Shaping a nanobody to a tryptophan-rich site on an Amycolatopsis protein

A tryptophan on one of the target's loops lay at the heart of the site, met by both the framework and the third complementarity-determining region (CDR3) of the starting nanobody. The target was a protein of the polyketide cyclase / dehydrase and lipid transport family from an unclassified Amycolatopsis, possibly a single domain of it. All structures here were computed, and every statement about binding came from a prediction of the interface, not from a measurement.

The target sequence was: MLAEAAGVVPRPPDEVFERLRGWLTAGGHPMRMDVDADRGFVAVQGGWWYRGEYRVTADPAGSRVEHRVVNAAEWGRWGVPLANRFFLGYREKVAAGFAGLLRELGGPE

The starting nanobody, of 124 residues, was: QVQLVESGGGLVQAGGSLRLSCAASGRTSSINLLGWFRQAPGKEREFVAAILVSDDSTYYADSVKGRFTISRDNAKNTVYLQMNSLKPEDTAVYYCAALAPVEVRGILIGDDYWGQGTQVTVSS

A model of the two together, with the target as the first chain:
């Protein structure tokens, strides 16, 4: 696991999930999308290593949204020294971007 | 929006040398890493070598350490793989790769670009 973040959005889970799916499809950067709506799960996967996973569940204050970035490479795995250098600061940037996404998911339509 | 073009492949006798080149064009300013991968028939594509754009640090697969050298032009858009002491097991299609972070609607994702591949054949 390369990065993770979580937060609460003050909207119902089904609404947050559909907004999240809309956000992930609207960007103009096509990636494979895996959806399990019954579990509030959606993932986007690039052609090699990137996999971004999201899970939306109920929370007393609305919805809990969890995000994970994992290395999904089935081939060409990175050596540890290269991975450490390439991903330096990556977790902080993912957390910052995710906080922005949560504000959008909780904002007006 | 990044295009990669490899050259320099060919047929060489064991113990010989080849130099591969990869020219990158398009939106190259966001590239963080340039590298080489290879794929032999019936095998998975495997990592060979990489160079980080930020400080030119280099990384190699154990199978090529001491024989292969990755470098890049100071113009920063061309990467090279000098392959020395070649062995028949180095026979493969060699792919140039470029990795760039892409921010999509505030979310940082990784993007990858690949060349068409260049064949290297090492005869015994």
């Amino acid at each position: 696991m390369l990065a993770e973040a979580a937060g609460v959005v003050p909207r119902p889970p089904d609404e947050v999930f559909e907004r999240l799916r809309g956000w992930l499809t609207a960007g103009g950067h096509p990636m494979r999308m895996d959806v399990d709506a019954d579990r509030g799960f959606v993932a986007v996967q690039g052609g090699w290593w990137y996999r971004g996973e999201y899970r939306v569940t109920a929370d007393p204050a609305g919805s809990r949204v969890e995000h994970r970035v994992v290395n999904a490479a089935e081939w060409g795995r990175w050596g540890v020294p290269l991975a450490n250098r390439f991903f330096l600061g990556y977790r902080e940037k993912v957390a910052a971007g995710f906080a922005g996404l949560l504000r959008e998911l909780g904002g007006p339509e | 929006q990044v295009q990669l073009v490899e050259s320099g492949g060919g047929l060489v006798q064991a113990g010989g040398s080849l130099r591969l080149s990869c020219a990158a064009s398009g939106r190259t300013s966001s590239i963080n890493l340039l590298g080489w991968f290879r794929q032999a028939p019936g095998k998975e594509r495997e990592f060979v070598a990489a160079i980080l754009v930020s400080d030119d640090s280099t990384y190699y697969a154990d199978s090529v350490k001491g024989r292969f050298t990755i470098s890049r032009d100071n113009a920063k858009n061309t990467v090279y793989l000098q392959m020395n002491s070649l062995k028949p097991e180095d026979t493969a299609v060699y792919y140039c790769a470029a990795l760039a972070p892409v921010e999509v609607r505030g979310i940082l994702i990784g993007d990858d670009y690949w060349g068409q591949g260049t064949q290297v054949t090492v005869s015994s």

Residues are numbered sequentially along each chain, not by an antibody scheme. That tryptophan was the target's Trp48, contacted by the binder's Phe37, Leu99, Asp112 and Trp114. CDR1 and CDR2 lay against a helical stretch of the target bearing Leu82, Arg85 and Phe86, while CDR3 reached across to Trp23, His29, Met31 and Tyr90. Each round made one or two swaps in the running best and was compared with it.

Round 1 tested L108G in CDR3, and the variant ranked lower. The binder's Leu108 had rested against the target's helical Tyr90 and Lys93, with a hydrogen bond from its backbone to Tyr90. The variant could not be placed with confidence, so its contacts were unknown. Glycine removes the side chain and loosens the backbone, and either effect could have been costly.

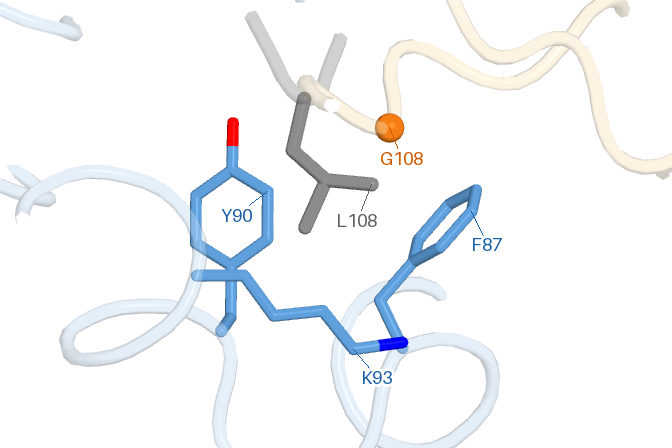
The L108G swap beside the target's Phe87, Tyr90 and Lys93, with the old side chain in gray, the new in orange and target residues in blue. These views use one predicted model apiece and draw its polar contacts as dashes; the text counts only contacts that most of the models share.

Round 2 combined D55E in CDR2 with G110R in CDR3, and predicted binding was reduced. The binder's Asp55 had formed a salt bridge with the target's Arg85, and Gly110 had only grazed the target's Trp49, Tyr50 and Tyr90. No reliable pose emerged. A longer acid may have misaligned the salt bridge, or arginine may have crowded the aromatic rings, but the two effects could not be separated.

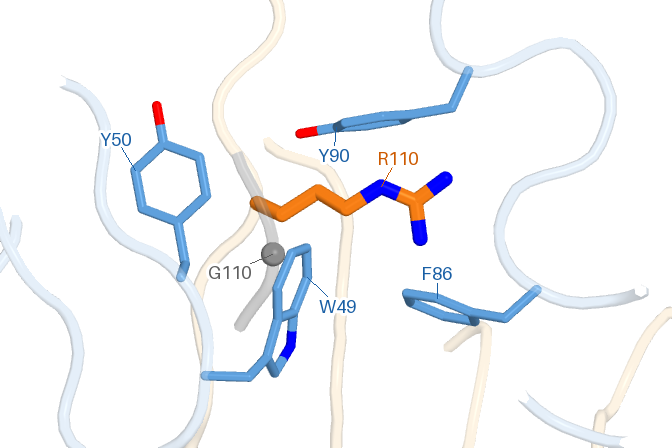
The G110R swap with the target's Trp49, Tyr50, Phe86 and Tyr90.

With R105W, in round 3, the design ranked lower. Arg105 of CDR3 had lain along the target's helical Trp23, Ala26 and Gly27 and donated a hydrogen bond to the backbone of Trp23. The variant's placement was uncertain. A rigid indole probably could not reproduce the reach of a flexible chain with a polar tip.

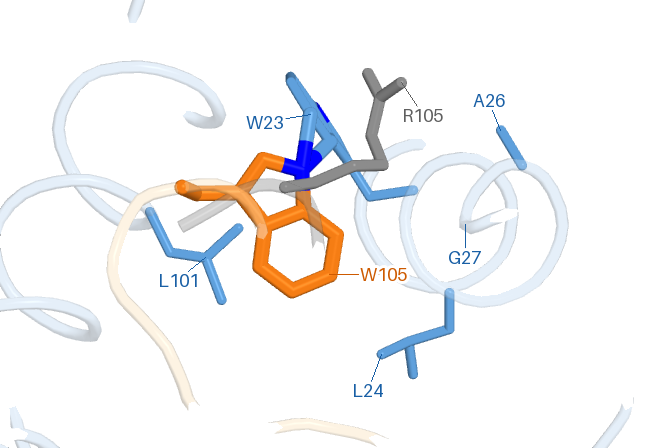
The R105W swap near the target's Trp23, Ala26 and Gly27.

Round 4 made Y59F in CDR2 and left predicted binding essentially unchanged. Phenylalanine met the same target residues as tyrosine had, Pro81, Leu82 and Arg85, which suggested that the hydroxyl contributed little. The starting design remained the running best, with Tyr59.

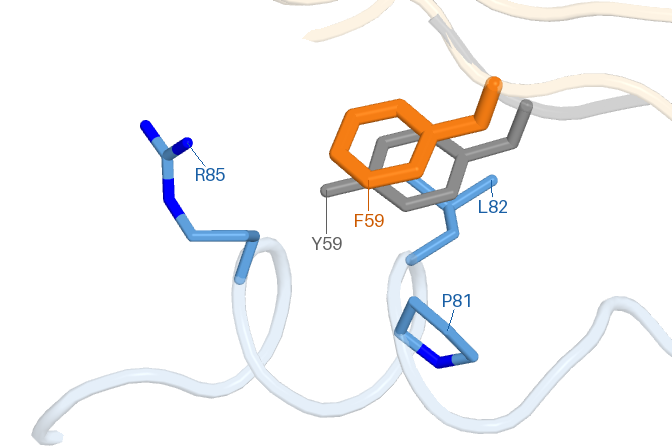
The Y59F swap against the target's Pro81, Leu82 and Arg85.

Y59W followed in round 5 and ranked lower. The contacts of the binder's Tyr59 with the target's Pro81, Leu82 and Arg85 gave way to a complex that could not be modelled confidently. Since either six-membered ring had been accepted, the larger indole was perhaps too bulky for this spot.

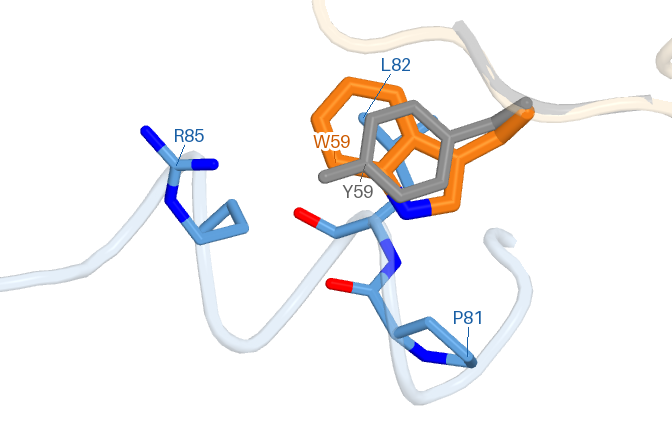
The Y59W variant laid onto the earlier design's pose, with the target's Pro81, Leu82 and Arg85.

Round 6 paired G106M and I109Y, both in CDR3, and predicted binding was greatly improved. Gly106 had hardly reached the target's Gly97, whereas methionine lay across Gly97, Gly100 and Glu104. Glycines leave an open patch on a helix face, which a flexible nonpolar side chain can plausibly cover. Tyr109 kept the isoleucine's partners on the target, His29, Met31 and Tyr50, now meeting them with a broad ring.

Elsewhere, the binder's Leu108 gained contact with the target's Val94, and the backbone of Gly110 formed a hydrogen bond to the target's Trp49. The binder's Arg105 now bonded to Trp23 through its own backbone, in place of the earlier bond. Neither swap was tested alone, so the credit belonged to the pair, and both were carried into the new running best.

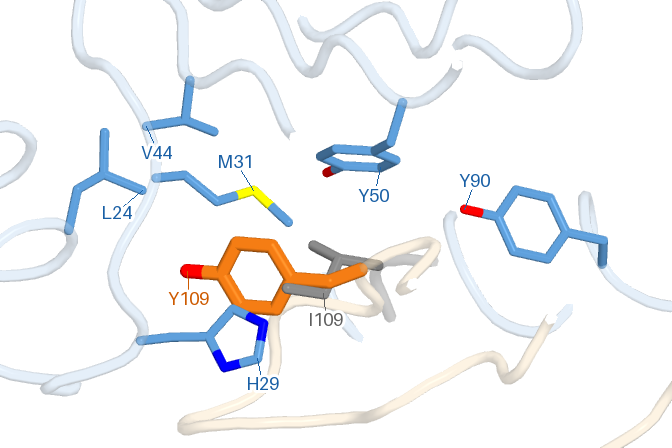
The I109Y swap among the target's His29, Met31, Val44 and Tyr50.

In round 7, M106Q ranked far lower. The binder's Met106 had covered the target's Gly97, Gly100 and Glu104, and no dependable pose was found with glutamine. The two side chains are similar in length, so the likely problem was a polar amide on a patch offering it few partners.

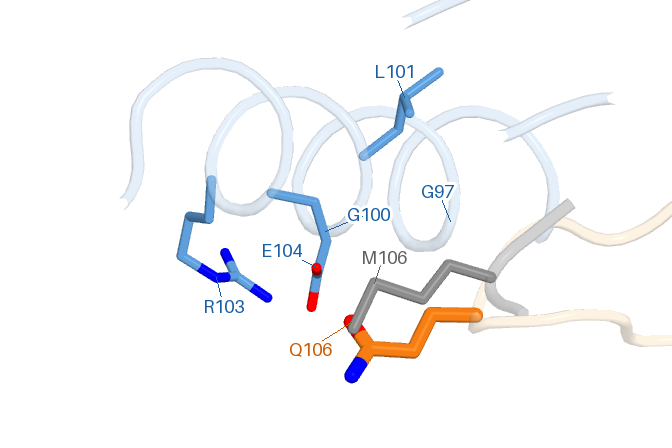
The M106Q swap beside the target's Gly97, Gly100 and Glu104.

Round 8 introduced D112E, which sharply reduced predicted binding. Asp112, near the end of CDR3, had sat against the target's Trp48, and the variant's position was unresolved. With the charge preserved, the result pointed to a tight tolerance for length, either at the target loop or within CDR3 itself.

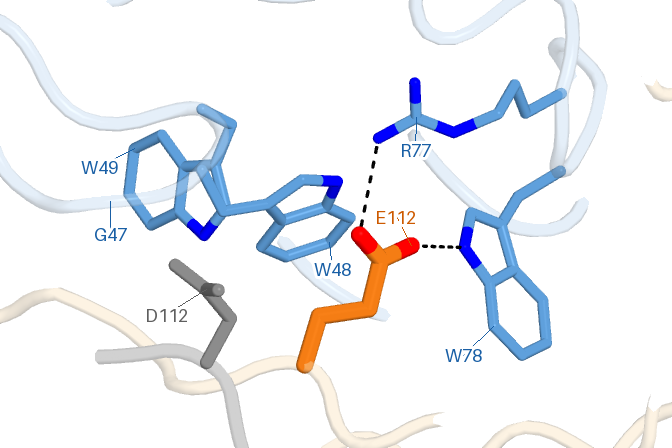
The D112E swap by the target's Gly47, Trp48 and Trp49.

M106Y, in round 9, ranked lower. Tyrosine kept methionine's contacts with the target's Gly97, Gly100 and Glu104 and added Trp23 and Leu101. The binder's Arg105 and Asp112 gained hydrogen bonds to the target backbone at Trp23 and Trp48 respectively, while Phe37 lost touch with the target's Gly76. These contacts did not explain the decline, and showed that a more extensive interface need not rank higher.

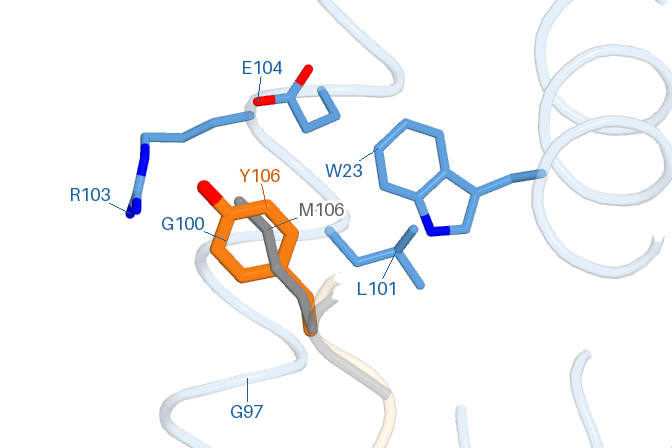
The M106Y swap with the target's Trp23, Gly97, Gly100, Leu101 and Glu104.

Round 10 made V104S and D111F together in CDR3, and the design ranked far lower. The binder's Val104 had touched the target's Gly27 and His29, and Asp111 had hydrogen-bonded to His29. The prediction settled on no trustworthy arrangement. Losing valine's nonpolar surface, adding a bulky ring, or both could have been responsible.

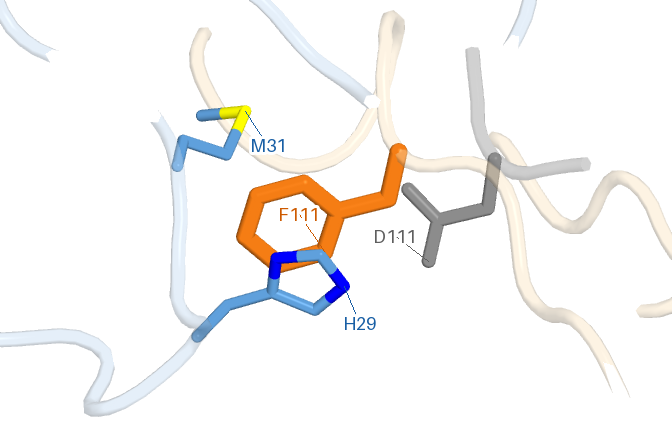
The D111F swap near the target's His29 and Met31.

Predicted binding was strongly reduced by R105F in round 11. The binder's Arg105 had run along the target's Trp23, Ala26 and Gly27, with its backbone bonded to Trp23, and the variant had no credible pose. As with tryptophan earlier, a stiff ring seemed a poor substitute for arginine's long, charged chain.

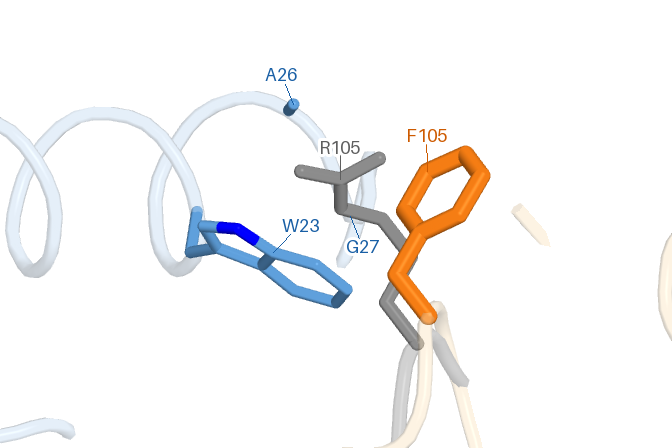
The R105F swap beside the target's Trp23, Ala26 and Gly27.

Round 12 tested D111T, and it ranked lower. Threonine gave up the hydrogen bond to the target's His29 and touched Pro30 instead. The wider interface shifted too: the binder's Leu33 and Ala97 gained the target's Trp48, and Phe37 traded Gly76 for Trp75, while Leu99 lost Trp78 and Val104 lost His29. The short, branched side chain apparently offered too little in exchange for what was lost.

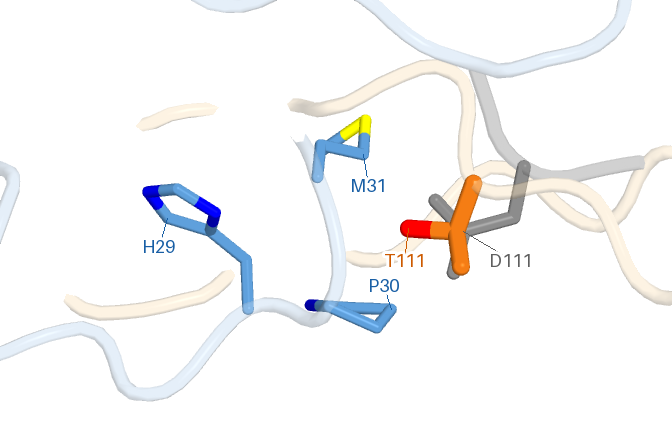
The D111T swap with the target's His29, Pro30 and Met31.

In round 13, R105Q greatly reduced predicted binding. No confident model replaced the contacts of the binder's Arg105 with the target's Trp23, Ala26 and Gly27. Glutamine is flexible and can donate hydrogen bonds, but it is shorter and neutral. Taken with the aromatic swaps, this suggested that arginine's length, its charge or both mattered.

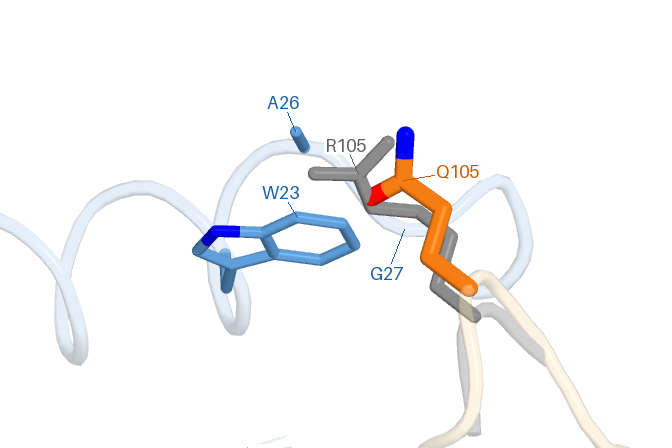
The R105Q swap near the target's Trp23, Ala26 and Gly27.

Round 14 made D111L, and the variant ranked higher. Leucine exchanged the hydrogen bond with the target's His29 for nonpolar contact with Met31. Hydrogen bonds from the binder's Ser57 to the target's Arg85 and from the Gly110 backbone to the target's Trp49 also disappeared. The bond to His29 was thus dispensable, perhaps because leucine reached Met31 where threonine had not, without the bulk of phenylalanine. Leu111 joined the running best.

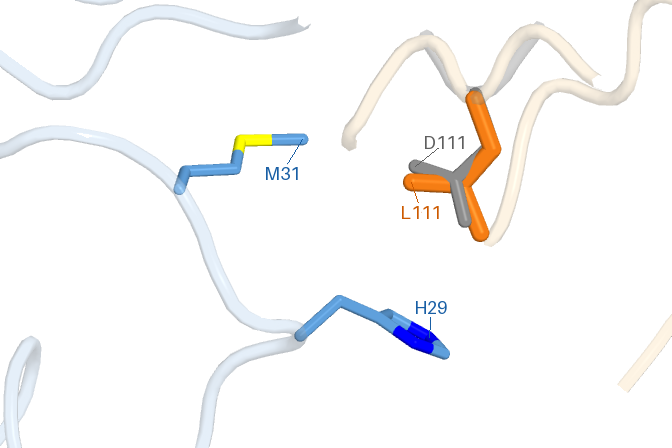
The D111L swap beside the target's His29 and Met31.

Y59E and Y109D, combined in round 15, ranked far lower. The binder's Tyr59 had lain on the target's Pro81 and Leu82, and Tyr109 on Met31, Val44 and Tyr50. The variant could not be positioned reliably. Both swaps put an acid where a ring had met largely nonpolar surface, which probably carried a cost in shedding water, although their shares were unknown.

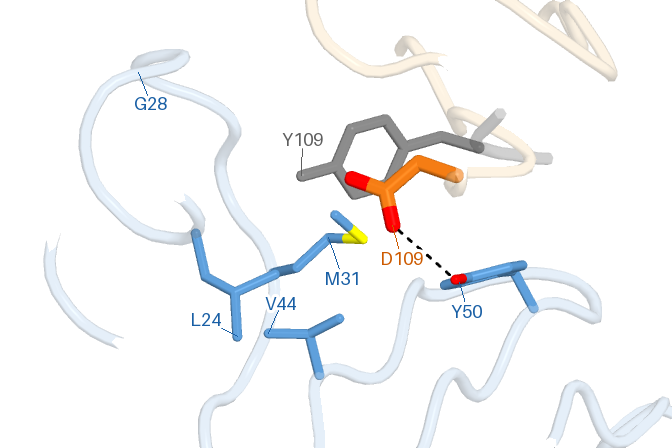
The Y109D swap among the target's Met31, Val44 and Tyr50.

Round 16 brought together Y109N and G110P, and predicted binding was much reduced. Asparagine only brushed the target's Met31, Val44 and Tyr50, which tyrosine had covered, along with Leu24 and His29. Proline pressed against Tyr50, which glycine had merely skimmed. The binder's Asn32, Phe37 and Arg45 lost contact with the target's Phe86, Gly76 and Trp75 respectively, though Leu33 and Ala97 gained Trp48 and Ser54 bonded to Arg85. The missing ring, a stiffened loop or both may have unsettled the fit.

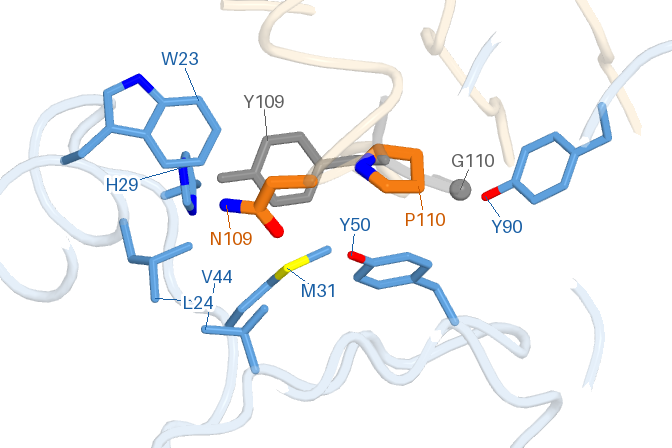
The Y109N and G110P swaps with the target's His29, Met31, Val44 and Tyr50.

With P101F in round 17, predicted binding was improved. Pro101 of CDR3 had made only glancing contact with the target's Phe86 and Tyr90. Phenylalanine settled against both and also reached Trp49 and Phe87, while the binder's Leu108 lost its contact with the target's Val94. The new ring appeared to fill an aromatic hollow that proline had left largely empty, and the swap was kept.

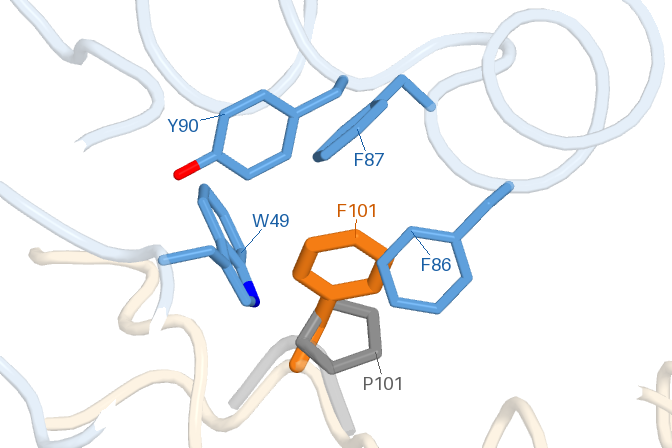
The P101F swap among the target's Trp49, Phe86, Phe87 and Tyr90.

That variant was the best overall. It carried P101F, G106M, I109Y and D111L, all in CDR3, ranked far higher than the start, and had a confidently predicted interface.

Its sequence was: QVQLVESGGGLVQAGGSLRLSCAASGRTSSINLLGWFRQAPGKEREFVAAILVSDDSTYYADSVKGRFTISRDNAKNTVYLQMNSLKPEDTAVYYCAALAFVEVRMILYGLDYWGQGTQVTVSS

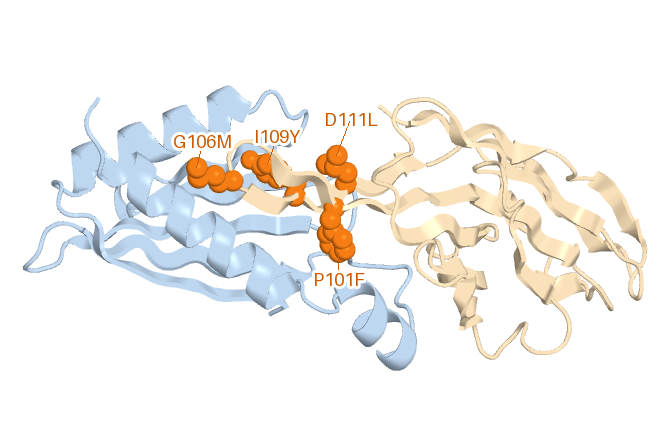
The whole final complex, with the target in pale blue, the binder in pale orange and the side chains that differ from the start as orange spheres.

For this target, the predictions favored a CDR3 that covered nonpolar surface with well-fitted side chains. They preferred phenylalanine at binder position 101 for the aromatic cluster around the target's Phe86 and Tyr90, and methionine at 106 for the helix face at Gly97 and Gly100. Tyrosine at 109, introduced together with that methionine, and leucine at 111 suited the surface around the target's Met31. The predictions also favored keeping the binder's Arg105 by Trp23, Leu108 by Tyr90 and Asp112 by Trp48, with tyrosine or phenylalanine at 59 over Pro81 and Leu82. The binder's Phe37, Leu99 and Trp114 stayed against Trp48 in the final model but were never varied, and the Asp55 salt bridge to Arg85 was never tested alone.

The predictions disfavored replacing Arg105 with a ring or an amide, stripping the side chain from 108, lengthening Asp112, and placing tryptophan at 59, glutamine or tyrosine at 106, or threonine at 111. Small polar residues at 109 and departures from Gly110 also ranked lower, though only in paired swaps. Overall, they favored nonpolar side chains matched in size and shape to each patch over added bulk or extra hydrogen bonds.